Designing a Helical Minibinder for a Clostridial DUF3783 Protein

A methionine lies at the heart of the chosen site on the target, a DUF3783 domain-containing protein from Clostridium. Its flexible, nonpolar side chain projects from a helix, and with phenylalanines from nearby strands it forms a hydrophobic patch bordered by polar and charged residues.

Target sequence: MNSSKNILVYGVEPSKILFLNSFFSKNRLPSCNCIDDSMENMIMSDILKDASKNTKCSSSKQSIIIFNNLSQVEMSTAIALIKKVLKPKPIFASITPNSITWTFAQLKEELINEKKFFEGK

Starting binder sequence: SDEDVLDAAYLMMREARSVEQLRAVFEEAAKRSPRVRRYVRELKRKGRLDELLKELIADKSISYDEFLKKIEEFA

This is the structural model for those sequences.
């Protein structure tokens, strides 16, 4: 069913992807798999199956990092490294039993809406 | 850092399906964060750790801030 480990990256400039991949490699973390707006109608499970095939990354006003199948320690390490490279910090999320069945558009909308509600407090 | 550990614990909490899984999340976080270690120690001393874990499993839709507030309320 699962279960390669993935770090999906949306909205991050290619030069910053190079830095992230260098840090991730030194920390035994998977390389970034880029996702973009052309994938909005794909279901997340399908995106994860084909993650190695998408190499396009482009900057966006809101970057998003989605973890798949990383351990708790791996996620905390990745978050620390990502915060060193990406300013302002991106939205962090992980794939859940619910979101794995959503399209990327649905997941992106949910994450952005959560952030807006959170900041509006 | 404590914040990175709490960020990861929050994400793991949203994935957890049982009190046992969530207990493991807090125990792992406590190994890496003095802040979480204090929370877990106080919760265990008060006998309220399981109560907190049951509440978090029942309502996984809470925000990160609500997650932190609930931990602080129980500790």
């Amino acid at each position: 069913m699962n279960s390669s480990k993935n770090i999906l990256v949306y909205g991050v400039e290619p030069s910053k992807i190079l830095f992230l991949n260098s840090f991730f490699s030194k920390n035994r973390l998977p390389s970034c798999n880029c996702i973009d707006d052309s994938m909005e109608n794909m279901i997340m499970s399908d995106i994860l199956k084909d993650a190695s095939k998408n190499t396009k990354c482009s900057s966006s006003k809101q970057s998003i990092i989605i973890f798949n199948n990383l351990s708790q320690v791996e996620m905390s390490t990745a978050i620390a490294l990502i915060k060193k490279v990406l300013k302002p910090k991106p939205i962090f999320a992980s794939i859940t039993p619910n979101s794995i069945t959503w399209t990327f558009a649905q997941l992106k909308e949910e994450l952005i809406n959560e952030k807006k509600f959170f900041e509006g407090k | 850092s404590d914040e990175d550990v709490l960020d990861a614990a929050y994400l793991m909490m949203r994935e957890a399906r049982s009190v046992e899984q969530l207990r493991a999340v807090f125990e792992e976080a406590a190994k890496r964060s003095p802040r979480v270690r204090r929370y877990v120690r106080e919760l265990k001393r008060k006998g309220r750790l399981d109560e907190l874990l049951k509440e978090l499993i029942a309502d996984k839709s809470i925000s990160y801030d609500e997650f932190l507030k609930k931990i602080e309320e129980f500790a």

The 75-residue binder lays its first helix across target Met75 and Ile79, while its second helix meets target Gln72 and Val73. All structures and binding outcomes here are computed, and none has been tested by experiment. Each variant is made from, and compared with, the best design so far, called the current lead.

(1) A8S and R14T, when placed in the starting design, shift predicted binding very unfavorably. In the lead, binder Ala8 rests against target Met75 and Ser76, and binder Arg14 forms a salt bridge with target Glu114. The variant cannot be placed reliably on the target. A hydroxyl beside the hydrophobic patch or the missing positive charge could be responsible.

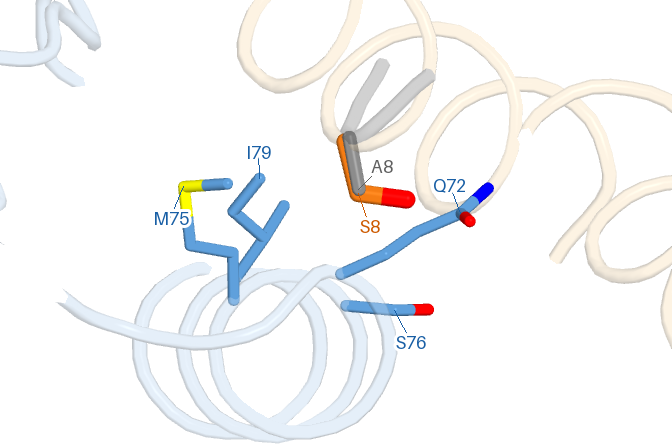
A8S is shown near target Met75 and Ser76, with the old side chain in gray, the new one in orange and target residues in blue. Dashes in these pictures mark polar contacts in a single prediction; some don't hold up in repeat predictions, and the text doesn't count them.

(2) The variant with D4W, A24K and D65R is predicted to engage the target far less strongly than the current lead, and its position becomes uncertain. Binder Asp4 originally touches target Ile79 and Ala80 and pairs with Lys83, whereas binder Ala24 and Asp65 make little contact. Replacing that small acid with bulky tryptophan is the likeliest cause.

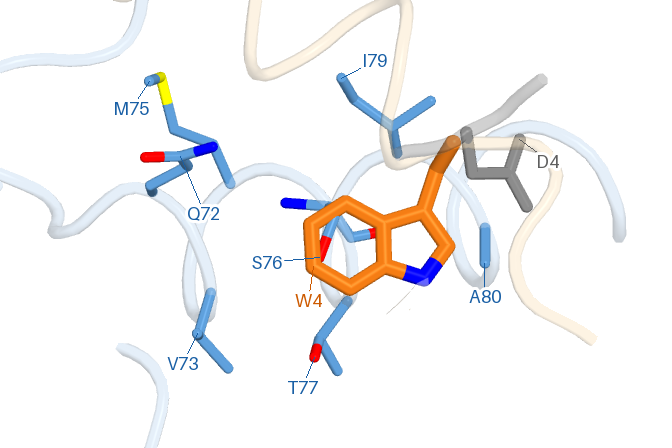
D4W is overlaid on the earlier pose, beside target Ser76, Ile79 and Ala80.

(3) If D4S is introduced alone, the computed verdict is severe impairment, with no dependable binding pose. Serine is small and polar but cannot form a salt bridge with target Lys83. This suggests that binder position 4 needs more than a compact side chain, and that its charge matters.

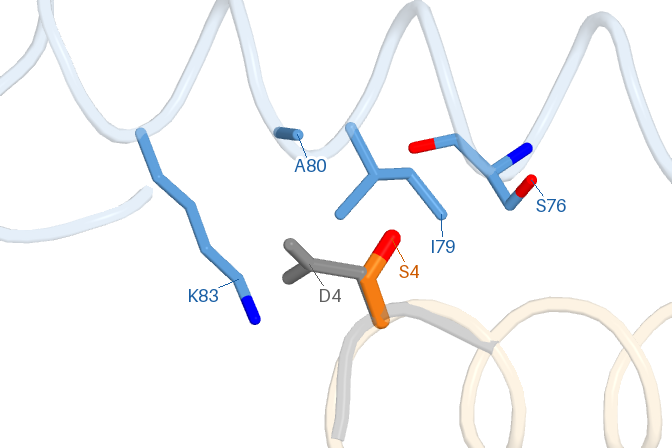
D4S is overlaid on the earlier pose, beside target Ile79, Ala80 and Lys83.

(4) Carrying D65Y, the binder forms a stronger modelled interaction than the current lead. Asp65, in the binder's fifth helix, has no lasting contact, but tyrosine reaches target Phe118. Bringing these aromatic rings together plausibly buries more nonpolar surface. This variant becomes the lead.

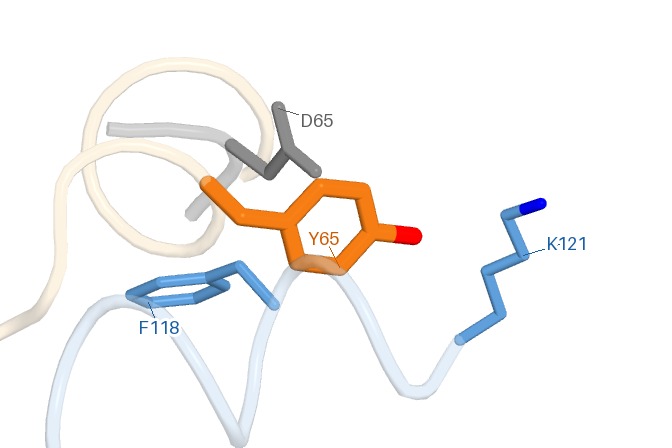
D65Y is shown with target Phe118 and Lys121.

(5) The E15I variant's predicted affinity for the target increases. In the binder's first helix, Glu15 hydrogen-bonds to target Ser94, and isoleucine instead fits against that residue. Beside the hydrophobic patch, a nonpolar contact may be worth more than a hydrogen bond that requires partly stripping water from a carboxylate. E15I is carried forward.

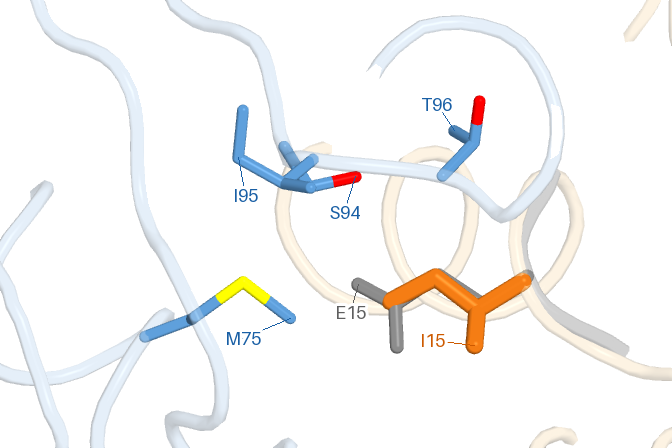
E15I is shown with target Met75, Ser94, Ile95 and Thr96.

(6) Placing A9L and D50E in the current lead shifts computed binding unfavorably. Binder position 9 only grazes target Gln72 with either side chain, and position 50, in the binder's fourth helix, stays out of contact. Elsewhere, binder Val25 loses its packing with target Gln72, as does binder Glu28 with target Val73. The second helix may have shifted, although the contacts do not reveal which mutation is responsible.

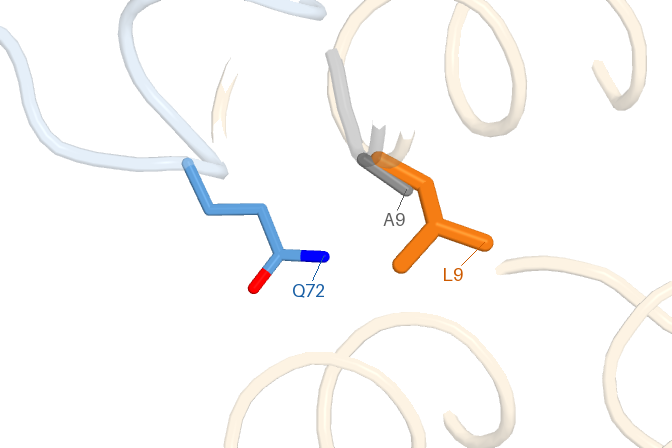
A9L is shown with target Gln72.

(7) The variant with A8Y and L11Y is expected to engage the target much less strongly than the current lead. Binder Ala8 sits against target Met75 and Ser76, while binder Leu11 nestles among target Phe67, Met75, Phe92 and Ala93. With tyrosines at both positions, no convincing complex emerges. Their large, hydroxyl-bearing rings probably overfill the center of the interface.

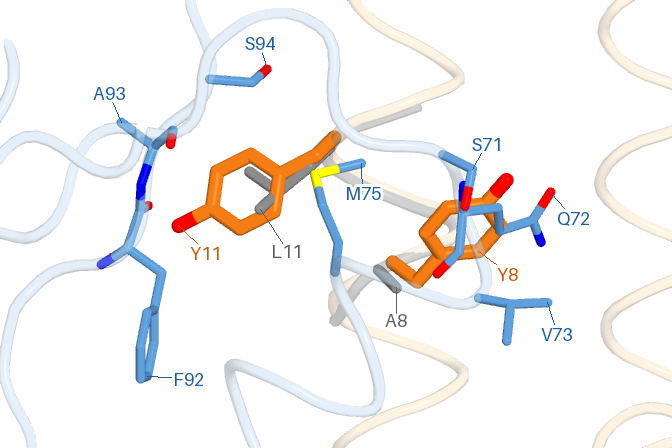
L11Y and A8Y are overlaid on the earlier pose, near target Met75, Phe92 and Ala93.

(8) If V25A is introduced, the prediction is impaired binding. Val25, in the binder's second helix, lies against target Gln72 and also forms a backbone hydrogen bond with it. Alanine keeps the bond but loses the packing, which appears costly in this particular sequence. The lead retains valine.

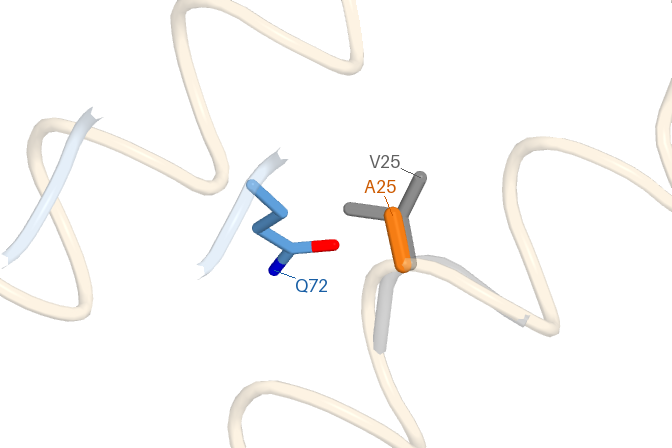
V25A is shown with target Gln72.

(9) Carrying A29Q, the binder forms a far weaker predicted interaction than the current lead. Binder Ala29, also in the second helix, only brushes target Gln72, yet glutamine leaves the complex without a well-defined arrangement. Lost contacts hardly explain this, and there may simply be no room for a longer side chain.

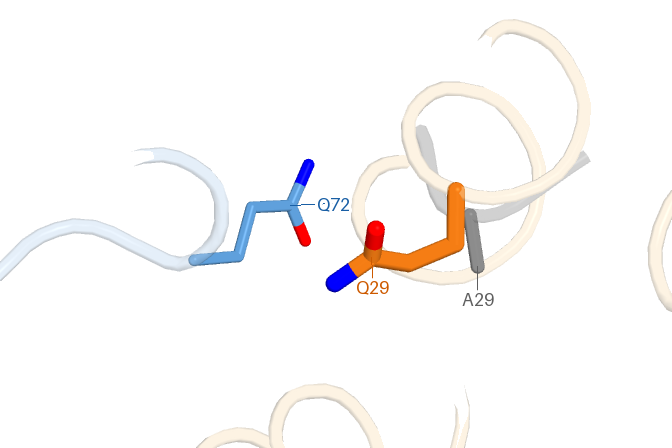
A29Q is shown with target Gln72.

(10) With D7I, A9L and R23K, computed affinity increases. Binder Asp7 touches target Ile79 and pairs with Lys83; isoleucine gives up that pairing, keeps the Ile79 contact and reaches target Phe92. Binder Glu3 meanwhile gains salt bridges to target Lys83 and Lys89. Binder Leu9 and Lys23 make no persistent contact, so wider hydrophobic coverage with rearranged charge pairing is a reasonable explanation, though no mutation is isolated. All three enter the lead.

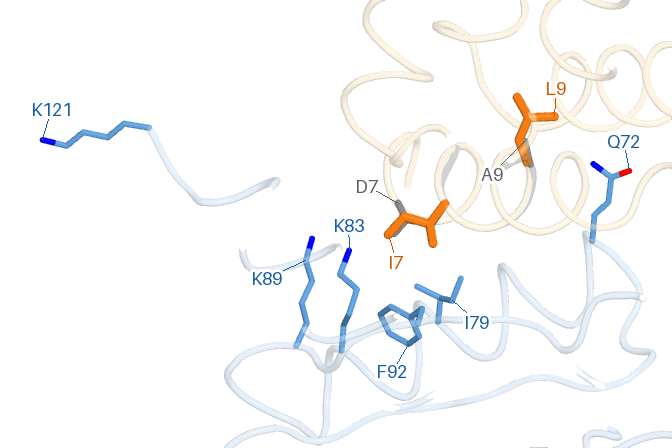
D7I and A9L are shown with target Gln72, Ile79, Lys83, Lys89 and Phe92.

(11) M12Q, placed in the current lead, shifts predicted binding unfavorably. Like binder Met12, glutamine contacts target Gln72 and Met75, and it adds a hydrogen bond to the backbone of target Leu70. Binder Ala29 also gains a backbone hydrogen bond to target Gln72. These bonds apparently do not repay the cost of burying a polar amide beside the target's methionine.

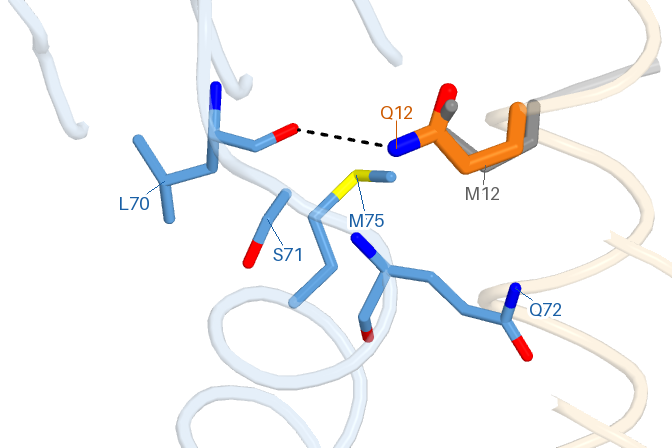
M12Q is shown with target Leu70, Gln72 and Met75.

(12) The R32Q variant engages the target less strongly than the current lead in the model. From the binder's second helix, Arg32 leans on target Val73 and hydrogen-bonds to Ser76. Glutamine bonds to target Gln72 and Ser76 but leaves Val73. Although binder Ala8 gains contact with target Gln72, binder Val25 loses its hydrogen bond there and binder Glu28 its packing. Arginine's length may help seat this helix.

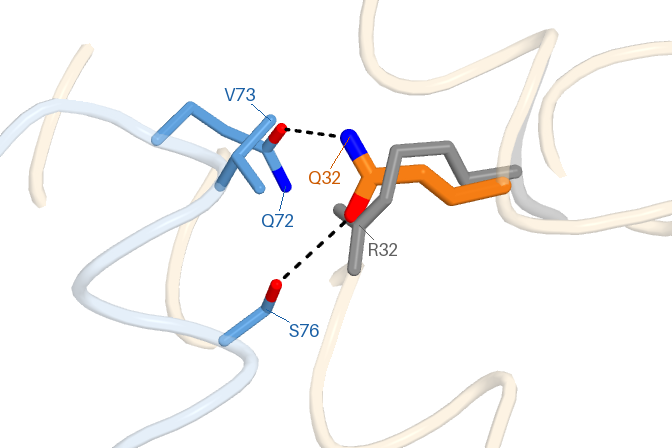
R32Q is shown with target Gln72, Val73 and Ser76.

(13) If I7D, E28M and R32L are introduced together, the expected result is a large impairment. Binder Asp7 recovers its salt bridge to target Lys83, but binder Glu3 loses its own, and position 7 no longer reaches target Phe92. Binder Met28 still touches target Gln72, while binder Leu32 retains target Val73 without bonding to Ser76. These losses presumably outweigh a new hydrogen bond from binder Tyr10 to target Glu114.

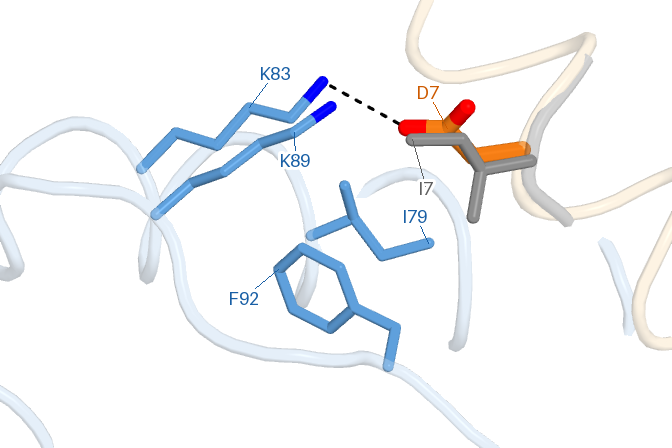
I7D is shown with target Ile79, Lys83, Lys89 and Phe92.

(14) Carrying I7L, L11R and E28D, the binder forms a much weaker computed interaction than the current lead and finds no reliable placement. The mutations at binder Ile7, against target Ile79 and Phe92, and binder Glu28, against target Gln72, are conservative. Suspicion therefore falls on L11R, which would push a charge toward target Phe67, Met75 and Phe92.

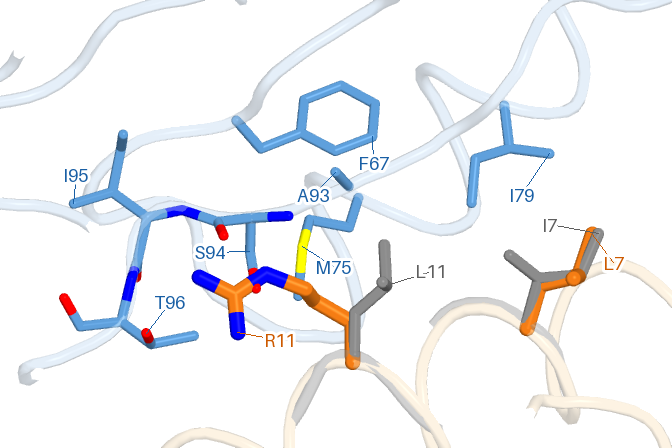
L11R and I7L are overlaid on the earlier pose, near target Phe67, Met75 and Ile79.

(15) With R17K, R32N and Y65D, predicted affinity falls sharply. Binder loop position 17 loses its faint contact with target Pro97. Binder Asn32 scarcely reaches target Val73 and lacks arginine's bond to Ser76, while binder Asp65 only skims target Phe118. Contacts with target Phe92 and Gln72 also disappear elsewhere, suggesting that shortening peripheral side chains together loosens the wider interface.

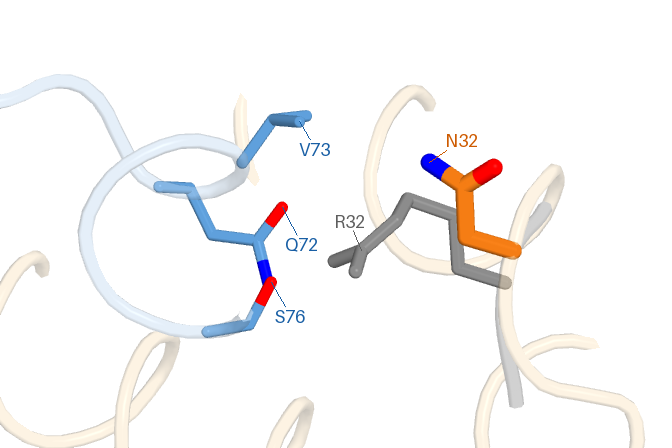
R32N is shown with target Gln72, Val73 and Ser76.

(16) V25A and K31R, when placed in the current lead, shift modelled binding favorably. Binder Ala25 again keeps only the backbone hydrogen bond to target Gln72, and binder position 31 has no stable contact before or after. The contacts do not explain the gain. Since V25A alone is unfavorable in variant 8, the difference may come from K31R or from the mutations adopted in variant 10. Both V25A and K31R are kept.

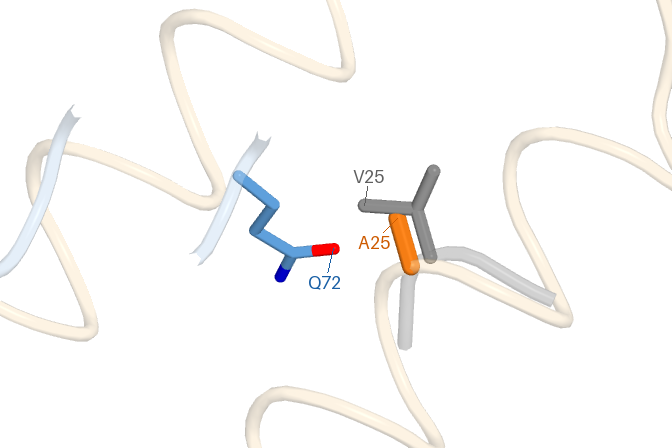
V25A is shown beside target Gln72.

(17) The variant with D4P, E28D and R32E is predicted to engage the target far less strongly than the current lead. Binder Pro4 touches target Ser76, Ile79 and Ala80 but cannot pair with Lys83. The shorter binder Asp28 largely withdraws from target Gln72 and Val73, and binder Glu32 loses hold of target Val73 and Ser76. Gains between binder Ala8 and target Gln72, and binder Arg14 and target Glu114, seem insufficient to compensate.

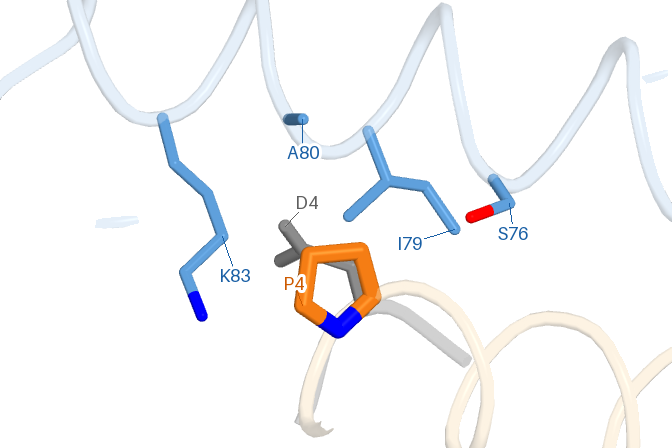
D4P is shown with target Ser76, Ile79, Ala80 and Lys83.

(18) If L9P, M12I and R32K are introduced, the computed verdict is severe impairment, and no trustworthy pose remains. Binder Leu9 makes little contact, but proline there could disrupt the first helix. Branched isoleucine may fit target Gln72 and Met75 less well than methionine does, and lysine may not reproduce arginine's contacts with target Val73 and Ser76. These effects cannot be separated.

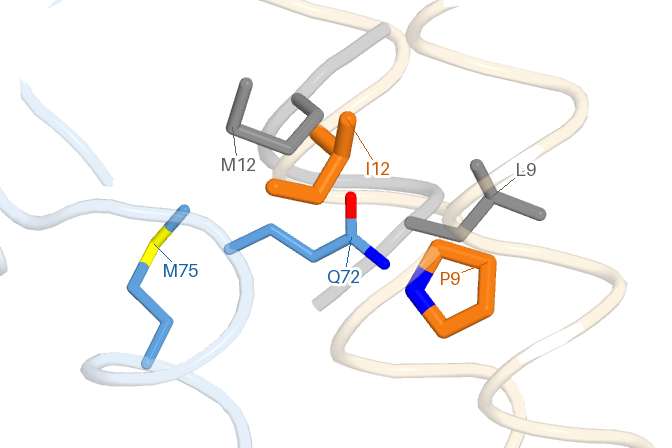
M12I and L9P are shown with target Gln72 and Met75.

(19) Carrying E3V and D4E, the binder forms a far weaker predicted interaction than the current lead and docks differently. Binder Glu3 pairs with target Lys83 and Lys89, whereas valine settles against target Phe92 and Ala93. Binder Glu4 keeps aspartate's contacts with target Ile79 and Lys83 but loses Ala80. Removing one acid and lengthening its neighbor may upset the alignment of the first helix.

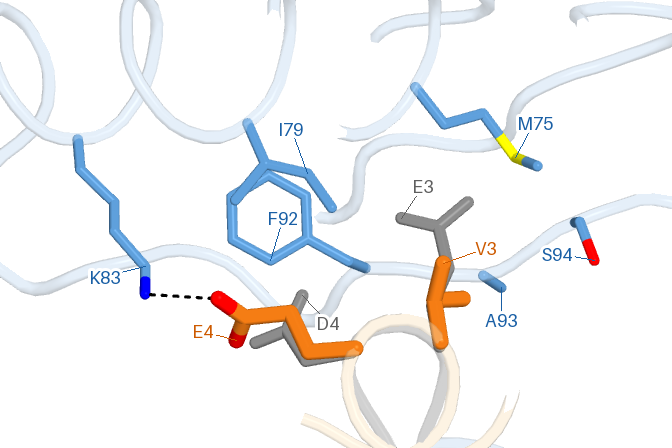
D4E and E3V are shown near target Ile79, Lys83, Phe92 and Ala93, with the earlier binder overlaid on the variant's pose.

The best design overall is variant 16, which is predicted to bind far better than the starting design. It carries D7I, A9L, E15I, R23K, V25A, K31R and D65Y.

Final binder sequence: SDEDVLIALYLMMRIARSVEQLKAAFEEAARRSPRVRRYVRELKRKGRLDELLKELIADKSISYYEFLKKIEEFA

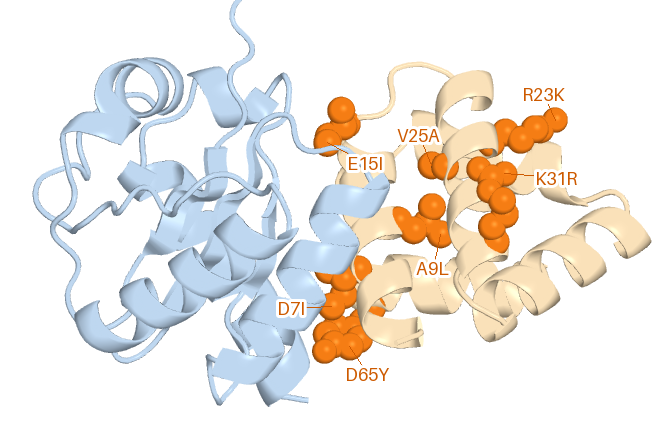
The final complex is shown with the target in pale blue, the binder in pale orange and side chains that differ from the start as orange spheres.

For this target, the predictions favor a first helix with a closely fitted nonpolar face. Binder Leu11 occupies the patch around target Phe67, Met75 and Phe92, supported in the binder by a small Ala8, a flexible Met12 and isoleucines at positions 7 and 15. Acids are favored at the edge, where binder Glu3 and Asp4 meet the target's lysines. On the binder's second helix, the predictions prefer a small residue at 29, glutamate at 28 and an arginine at 32 that spans target Val73 and Ser76. A tyrosine at binder position 65 adds aromatic contact with target Phe118.

The predictions disfavor removing the charge at binder position 4, placing glutamine at 12 or 29, and shortening Arg32. On the less direct evidence of combined mutations, they also argue against large aromatic or charged residues at the hydrophobic center and against proline in the first helix. Extra hydrogen bonds are not favored when they come at the expense of well-fitted nonpolar contact.